We start from a nanobody of 123 residues, which sits with its CDR2 and CDR3 loops against a mostly helical face of a carrier domain-containing protein from Bacteroidota. All the structures and binding outcomes we will look at come from computation, and none has been measured.

The target sequence: MEQNEIIAQLRTTLYDVKPQISAAIGNADNFRDDWGLDSLELVEFVARIEQSFKILIPDKDLKELYSLNATAAYLHSKMIVV

The starting nanobody: QVQLQESGGGLVQAGGSLRLTCALSERTDDFFFLGWFRQPPGKEREFVASLIVLFGDTHYTDSVKGRFTISRDNAENTLYLQMNSLKTEDTAVYYCAAARSRHGLGRLEGYYWGQGTQVTVSS

The two are predicted to dock like this:
């Protein structure tokens, strides 16, 4: 799955959590610092990502999921399944 | 096993303040989630406030925003709830809760619970 396809799917998922930012947020914008996503909203976003991408993300990795770009890169690295 | 024990409840007039304390049997840094729930008379247990340890931020149900403050002291293994400007609708049994992982959130079985402390707000 290509990074742009992952980002598009992440925007759809983000719409389900906080629709007011999903279309406007830039790919490099920080969810929390730039757009005010709180930690419970991030937890919900990540839970929906796990369901959609069928993976488990450890709690310790949550800080890596700070933007659409960073999240897509994280998912791409976990989905490099030969 | 993790043990949680609430204290500081009681009877207070509307507009008054109370501070609830939750003593934990281990450090608060061992948990992902620390929180307070309450059970009003004849109602189900409901969320009040939380602290997400990894990120350090706090969350409140709308009816308590600006009046209640959750905090912790990791050195004392303690979680607090400062309740100001109390209303009669705040009357409930208050429970502290802790979860080790975000994957346990959203289900009552995913938390360690205290025994509860009664808060009664009279008009």
């Amino acid at each position: 799955m290509e990074q742009n396809e992952i980002i598009a799917q992440l925007r759809t998922t983000l719409y389900d959590v906080k629709p007011q930012i999903s279309a406007a947020i830039g790919n490099a914008d920080n969810f929390r610092d730039d757009w005010g996503l709180d930690s419970l909203e991030l937890v919900e976003f990540v839970a929906r990502i796990e369901q959609s991408f069928k993976i488990l993300i450890p709690d310790k990795d949550l800080k890596e999921l700070y933007s659409l770009n960073a999240t897509a890169a994280y998912l791409h690295s976990k989905m490099i399944v030969v | 096993q993790v043990q949680l024990q609430e204290s500081g409840g009681g009877l207070v007039q509307a507009g008054g303040s109370l501070r609830l304390t939750c003593a934990l049997s281990e450090r608060t840094d061992d948990f992902f989630f620390l929180g307070w729930f309450r059970q009003p008379p004849g109602k189900e247990r409901e969320f009040v406030a939380s602290l997400i340890v990894l990120f350090g931020d706090t969350h409140y149900t709308d009816s308590v925003k600006g009046r209640f403050t959750i905090s912790r002291d990791n050195a004392e293994n303690t979680l607090y709830l400062q309740m100001n400007s109390l209303k009669t609708e705040d009357t409930a049994v208050y429970y502290c809760a802790a979860a080790r992982s975000r994957h346990g959130l959203g289900r009552l079985e995913g938390y360690y619970w205290g025994q509860g402390t009664q808060v009664t707000v009279s008009s």

Both chains are numbered sequentially, without an antibody numbering scheme. In CDR2, the nanobody's I52, L54, F55, D57 and H59 gather around the target's S39, L40, L62 and their neighbours. In CDR3, S101, R102 and H103 engage the acidic target residues E50 and D59. From CDR1, F32 rests against the target's V43, D59 and L62. Mutations are always in the nanobody, and each mutant is built from the running best and compared with it.

Our first mutant combines I52->L, V53->W and R102->F, and it is expected to enhance affinity. L52 covers the target's S39 and L40, as isoleucine did. V53 had no lasting contact, whereas the larger tryptophan reaches the target's D59 and K63. At 102, arginine's salt bridges to the target's E50 and D59 disappear, but phenylalanine keeps the backbone hydrogen bond to D59 and adds V46 to a hydrophobic footprint of V43 and L62. Nearby, the nanobody's L54 gains the target's S39 and L42, while F55 leaves L62 and K63. We cannot divide the credit from this mutant alone, and all three mutations enter the running best.

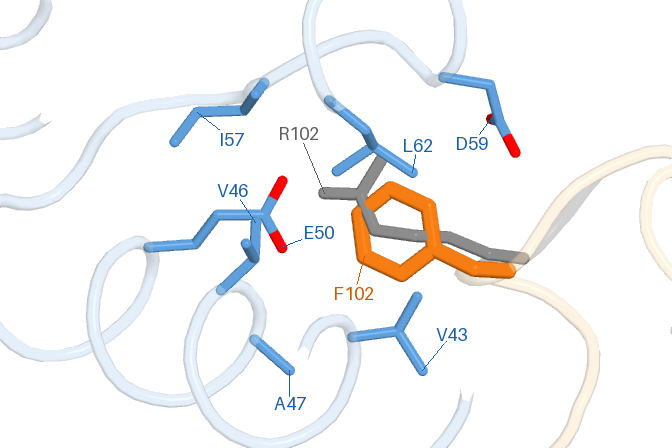
R102->F near target residues V43, V46, E50, D59 and L62, with the old side chain gray, the new one orange and the target's residues blue. The close-ups each come from a single predicted structure, whose polar contacts are dashed; the text counts only contacts that most of the models share.

Next come W53->F, L54->I and H59->K, which together are expected to reduce affinity sharply. The mutant cannot be placed reliably on the target, so we know only the old contacts: W53 with the target's D59 and K63, L54 with S39, L42, L62 and K63, and H59 with D38 and L40. A smaller ring, a branch nearer the backbone or a flexible charged chain could each spoil that fit.

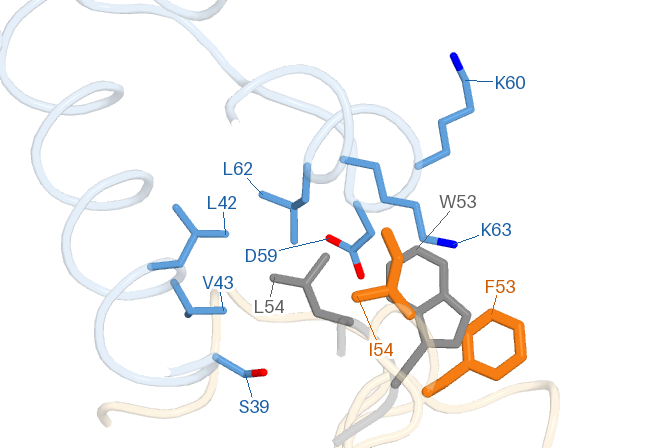
L54->I and W53->F near target residues S39, L42, D59, L62 and K63.

Now take H103->L by itself. Here we expect a large reduction in affinity, and no dependable bound structure emerges. Histidine donates a hydrogen bond to the target's E50 while lying against L56. Leucine could offer the nonpolar contact but not the bond, which suggests that this position needs a polar partner for the glutamate.

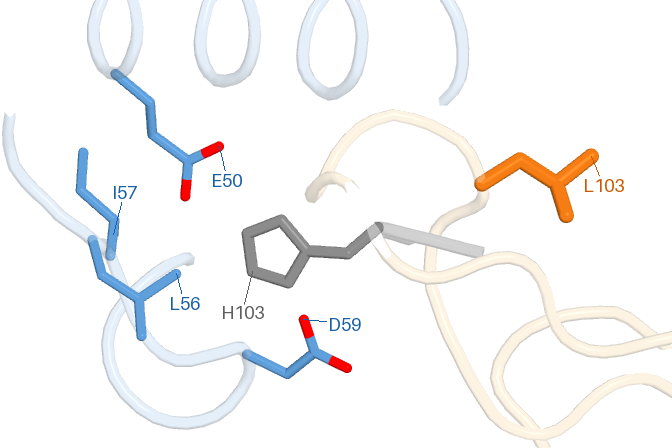
H103->L with target residues E50, L56, I57 and D59.

Two positions earlier, S101->R is expected to reduce affinity greatly. Serine makes a hydrogen bond to the target's D59. Arginine could in principle pair with that aspartate, yet the mutant's placement is left uncertain. Perhaps the site has room only for a short side chain, whatever the charge.

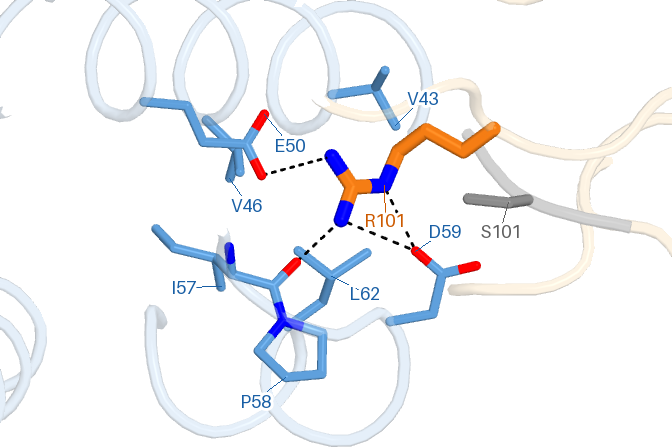
S101->R with target residues including V43, E50, D59 and L62.

Further along CDR3, G110->L is expected to enhance affinity. Neither glycine nor leucine stays in touch with the target, so contacts do not explain the gain. Replacing a flexible glycine might steady the loop, though that is conjecture. L110 joins the running best.

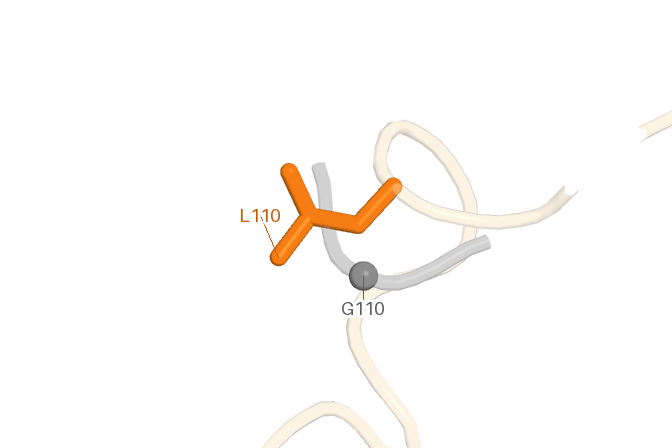
G110->L, with no target residue close enough to be drawn.

The following mutant carries L52->I, W53->V and H103->R, for an expected steep reduction in affinity. I52 still meets the target's S39 and L40, but V53 loses hold of D59 and K63, and the neighbouring L54 lets go of S39 and L42. R103 forms a salt bridge with the target's E50 and keeps histidine's hydrogen bond to the I57 backbone, while giving up L56. The nanobody's D57 also pairs with the target's R32. The new salt bridges apparently do not make up for the lost packing.

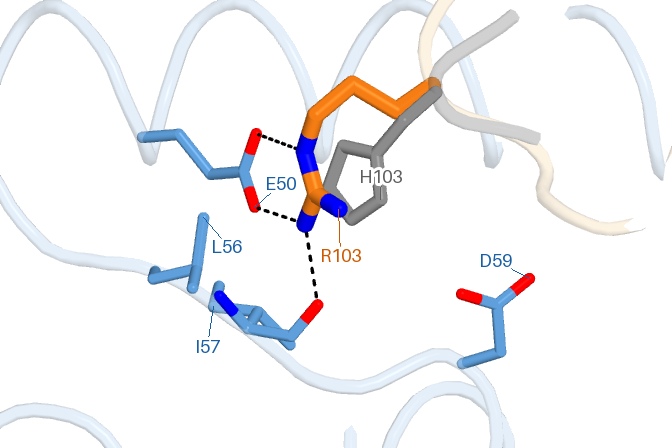
H103->R with target residues E50, L56, I57 and D59.

What about W53->R, F55->Y and F102->L? This combination is expected to reduce affinity. R53 only grazes the target's D59, despite its opposite charge. Y55 retains the backbone hydrogen bonds to the target's R32 and S39 but loses L42, and L102 falls short of V46. The nanobody's L105 picks up the target's V43, yet each mutated position has surrendered some packing, which may account for the result.

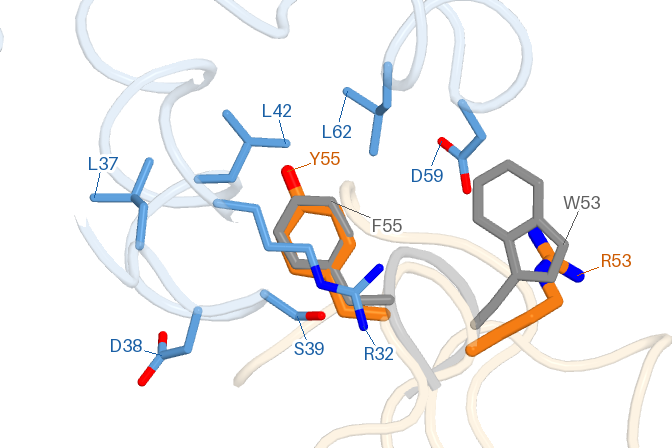
F55->Y and W53->R near target residues R32, D38, S39, L42 and D59.

With W53->V alone, affinity is expected to be reduced. Valine cannot reach the target's D59 and K63, and the change spreads along the loop. L54 loses the target's S39 and L42, and F55 loses its backbone bond to R32, although F55 regains L62 and D57 regains its salt bridge. This isolates a contribution from tryptophan, which seems both to add surface and to help seat its neighbours.

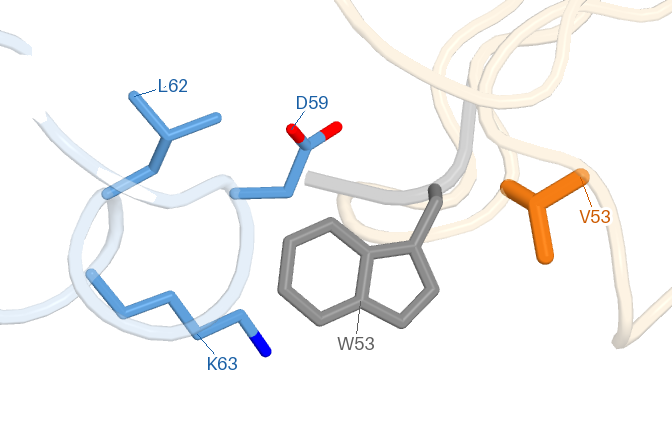
W53->V with target residues D59, L62 and K63.

We then have W53->I, F55->Y and F102->R, expected to reduce affinity by a wide margin. Isoleucine, like valine, finds no lasting partner. Y55 loses the backbone hydrogen bonds to the target's R32 and S39. R102 recovers its salt bridges with the target's E50 and D59 but misses V46, and the adjacent H103 loses its bond to the I57 backbone. Any of the three mutations could contribute.

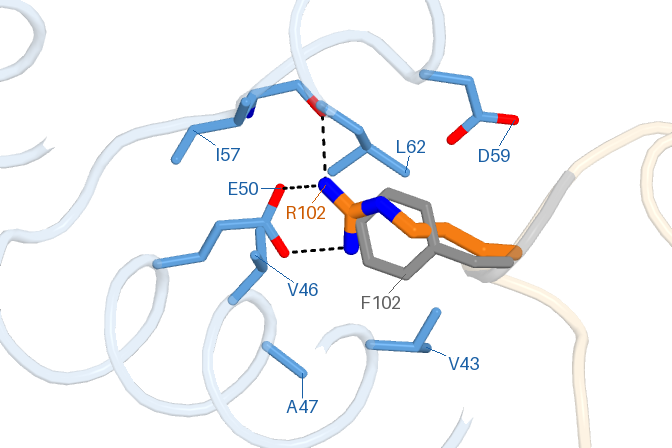
F102->R with target residues including V43, V46, E50, D59 and L62.

A mutant spanning all three CDRs, F32->R, D57->G and F102->H, is expected to reduce affinity severely. It yields no trustworthy complex. In the running best, both phenylalanines lie against the target's V43 and L62, where more polar replacements would plausibly fit poorly. The nanobody's D57 sits near the like charge of the target's D38, but it also hydrogen bonds to the side chain and backbone of S39. Glycine removes the carboxylate, and with it both the possible repulsion and the means of making those side-chain bonds.

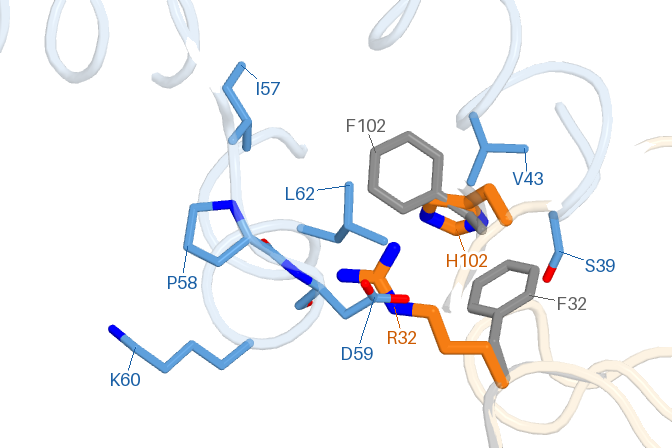
F102->H and F32->R, overlaid on the earlier design's pose, near target residues V43, D59 and L62.

For L108->R, the expectation is essentially unchanged affinity. Neither side chain at this CDR3 position keeps contact with the target, so the new charge has no evident partner there. The running best retains leucine.

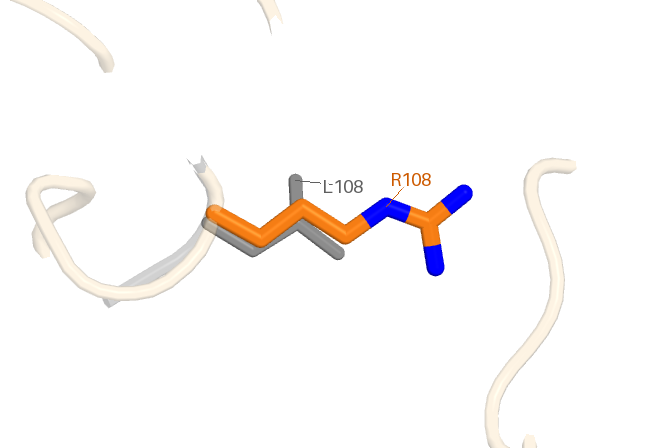
L108->R, with no target residue near enough to show.

Consider L52->R, F55->Y and L105->E, a set expected to reduce affinity substantially. The nanobody shifts on the target. R52 keeps the target's L40 but loses S39, Y55 lacks the earlier backbone bonds, and E105 only brushes L40 and V43, as leucine did. The nanobody's L54 and H59 also lose the target's L42 and D38, respectively. Placing charges beside the hydrophobic L40 and V43 may be the trouble, though the tyrosine could share the blame.

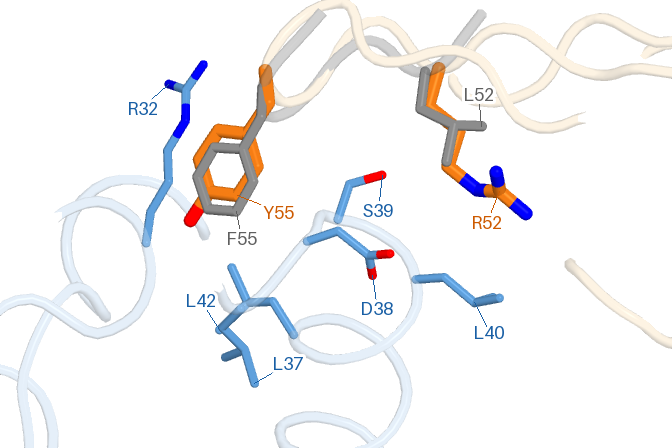
F55->Y and L52->R near target residues R32, D38, S39, L40 and L42.

Shortening an acidic side chain in CDR3, E109->D, is expected to leave affinity about where it was. The charge is preserved, and neither residue engages the target in a sustained way. Glutamate stays.

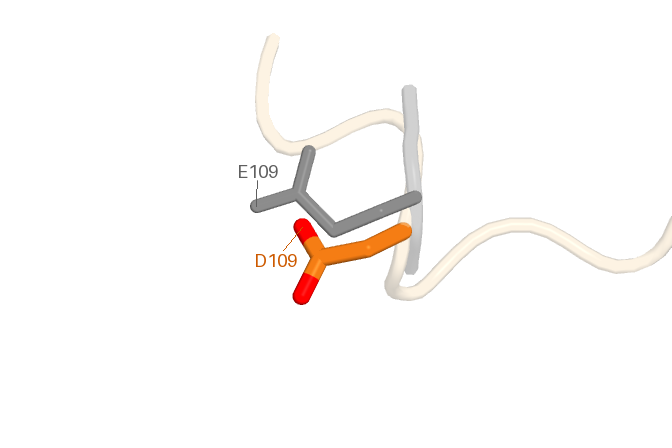
E109->D, with no target residue within drawing range.

On its own, F102->R is expected to reduce affinity markedly. Arginine makes salt bridges to the target's E50 and D59 and a hydrogen bond to the I57 backbone, but it loses V46. Its neighbours pay as well: S101 loses its bond to the target's D59, and H103 loses both E50 and L56. Arginine may be competing with them for the same acidic groups, whereas phenylalanine fills the hydrophobic patch and leaves those groups available. This mutant isolates the predicted value of F102.

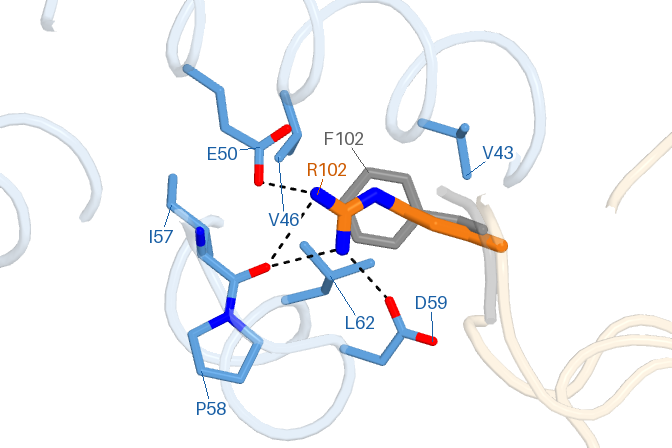
F102->R alone, with target residues including V43, V46, E50, D59 and L62.

Back in CDR2, L52->S is expected to reduce affinity. Leucine lies against the target's S39 and L40, while serine hardly reaches either. The likely cost is the loss of nonpolar cover over L40.

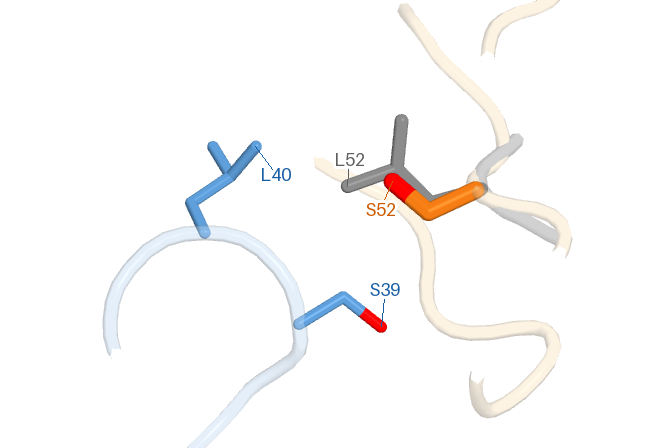
L52->S with target residues S39 and L40.

In CDR1, D29->E brings no appreciable change in expected affinity. The longer side chain has the same charge and, like aspartate, makes no persistent contact with the target. We keep aspartate.

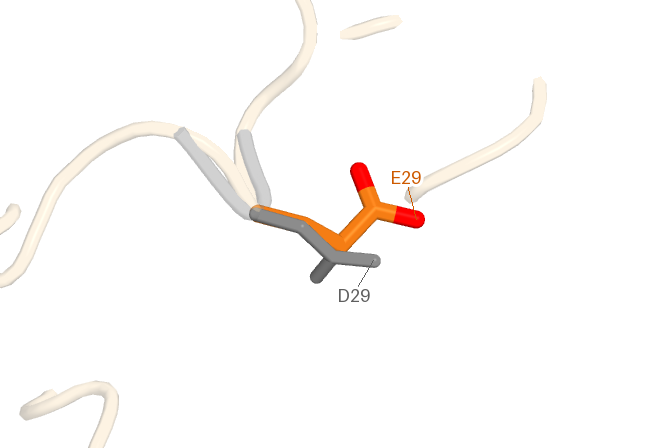
D29->E, with no target residue close enough to appear.

At the base of CDR3, A99->L is expected to enhance affinity. Neither residue holds a contact with the target, so the interface offers no explanation. The larger side chain may support the loop from within the nanobody. L99 goes into the running best.

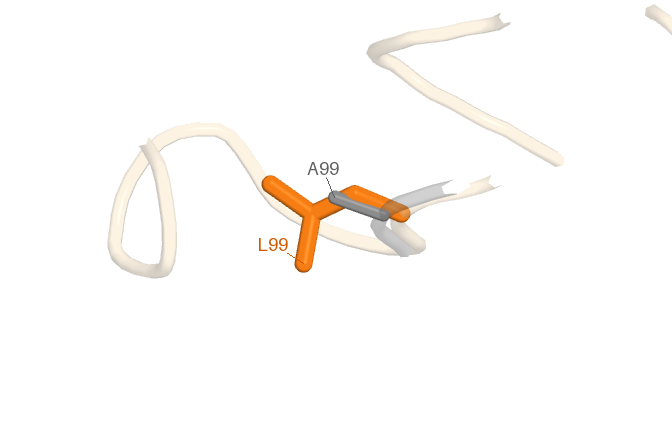
A99->L, with no target residue near enough to be drawn.

That gives us the best design overall, carrying I52->L, V53->W, A99->L, R102->F and G110->L. It is expected to have much higher affinity than the starting nanobody, and its interface is predicted with confidence.

The final sequence: QVQLQESGGGLVQAGGSLRLTCALSERTDDFFFLGWFRQPPGKEREFVASLLWLFGDTHYTDSVKGRFTISRDNAENTLYLQMNSLKTEDTAVYYCAALRSFHGLGRLELYYWGQGTQVTVSS

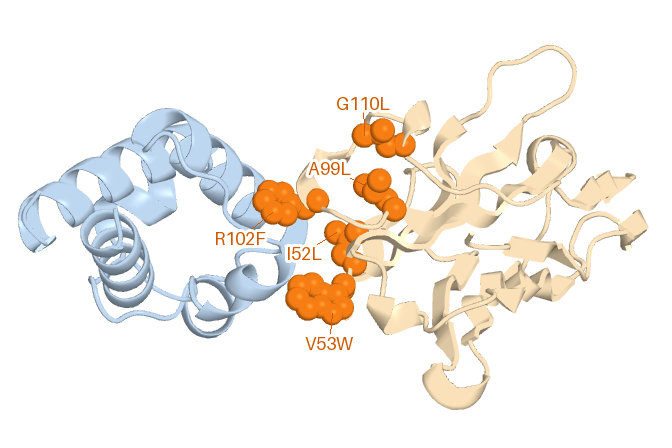
The whole final complex, with the target pale blue, the nanobody pale orange and the side chains that differ from the start as orange spheres.

So what does this target want from a binder? The predictions favor hydrophobic cover for its helical patch of V43, V46 and L62, supplied by the nanobody's F102 with F32 alongside. They favor a large aromatic at 53, where tryptophan reaches the target's D59 and K63, and a nonpolar residue such as leucine at 52, over L40. Beside the hydrophobic patch, they favor a small hydrogen-bonding serine at 101 for the target's D59, and histidine at 103 for E50, L56 and the I57 backbone.

The nanobody's L54, F55, D57 and H59 complete the interface around the target's D38, S39 and L42. They, like F32, were changed only in combinations, all with lower predicted affinity, so their individual needs are less certain. Away from the target, the predictions favor leucine at 99 and 110 and are indifferent to the mutations tried at 29, 108 and 109.

They argue against shrinking 52 or 53, against a purely nonpolar residue at 103, and above all against choosing arginine at 101 or 102 just because the target has acidic residues nearby. On this surface, close packing and well-placed hydrogen bonds are predicted to count for more than added salt bridges.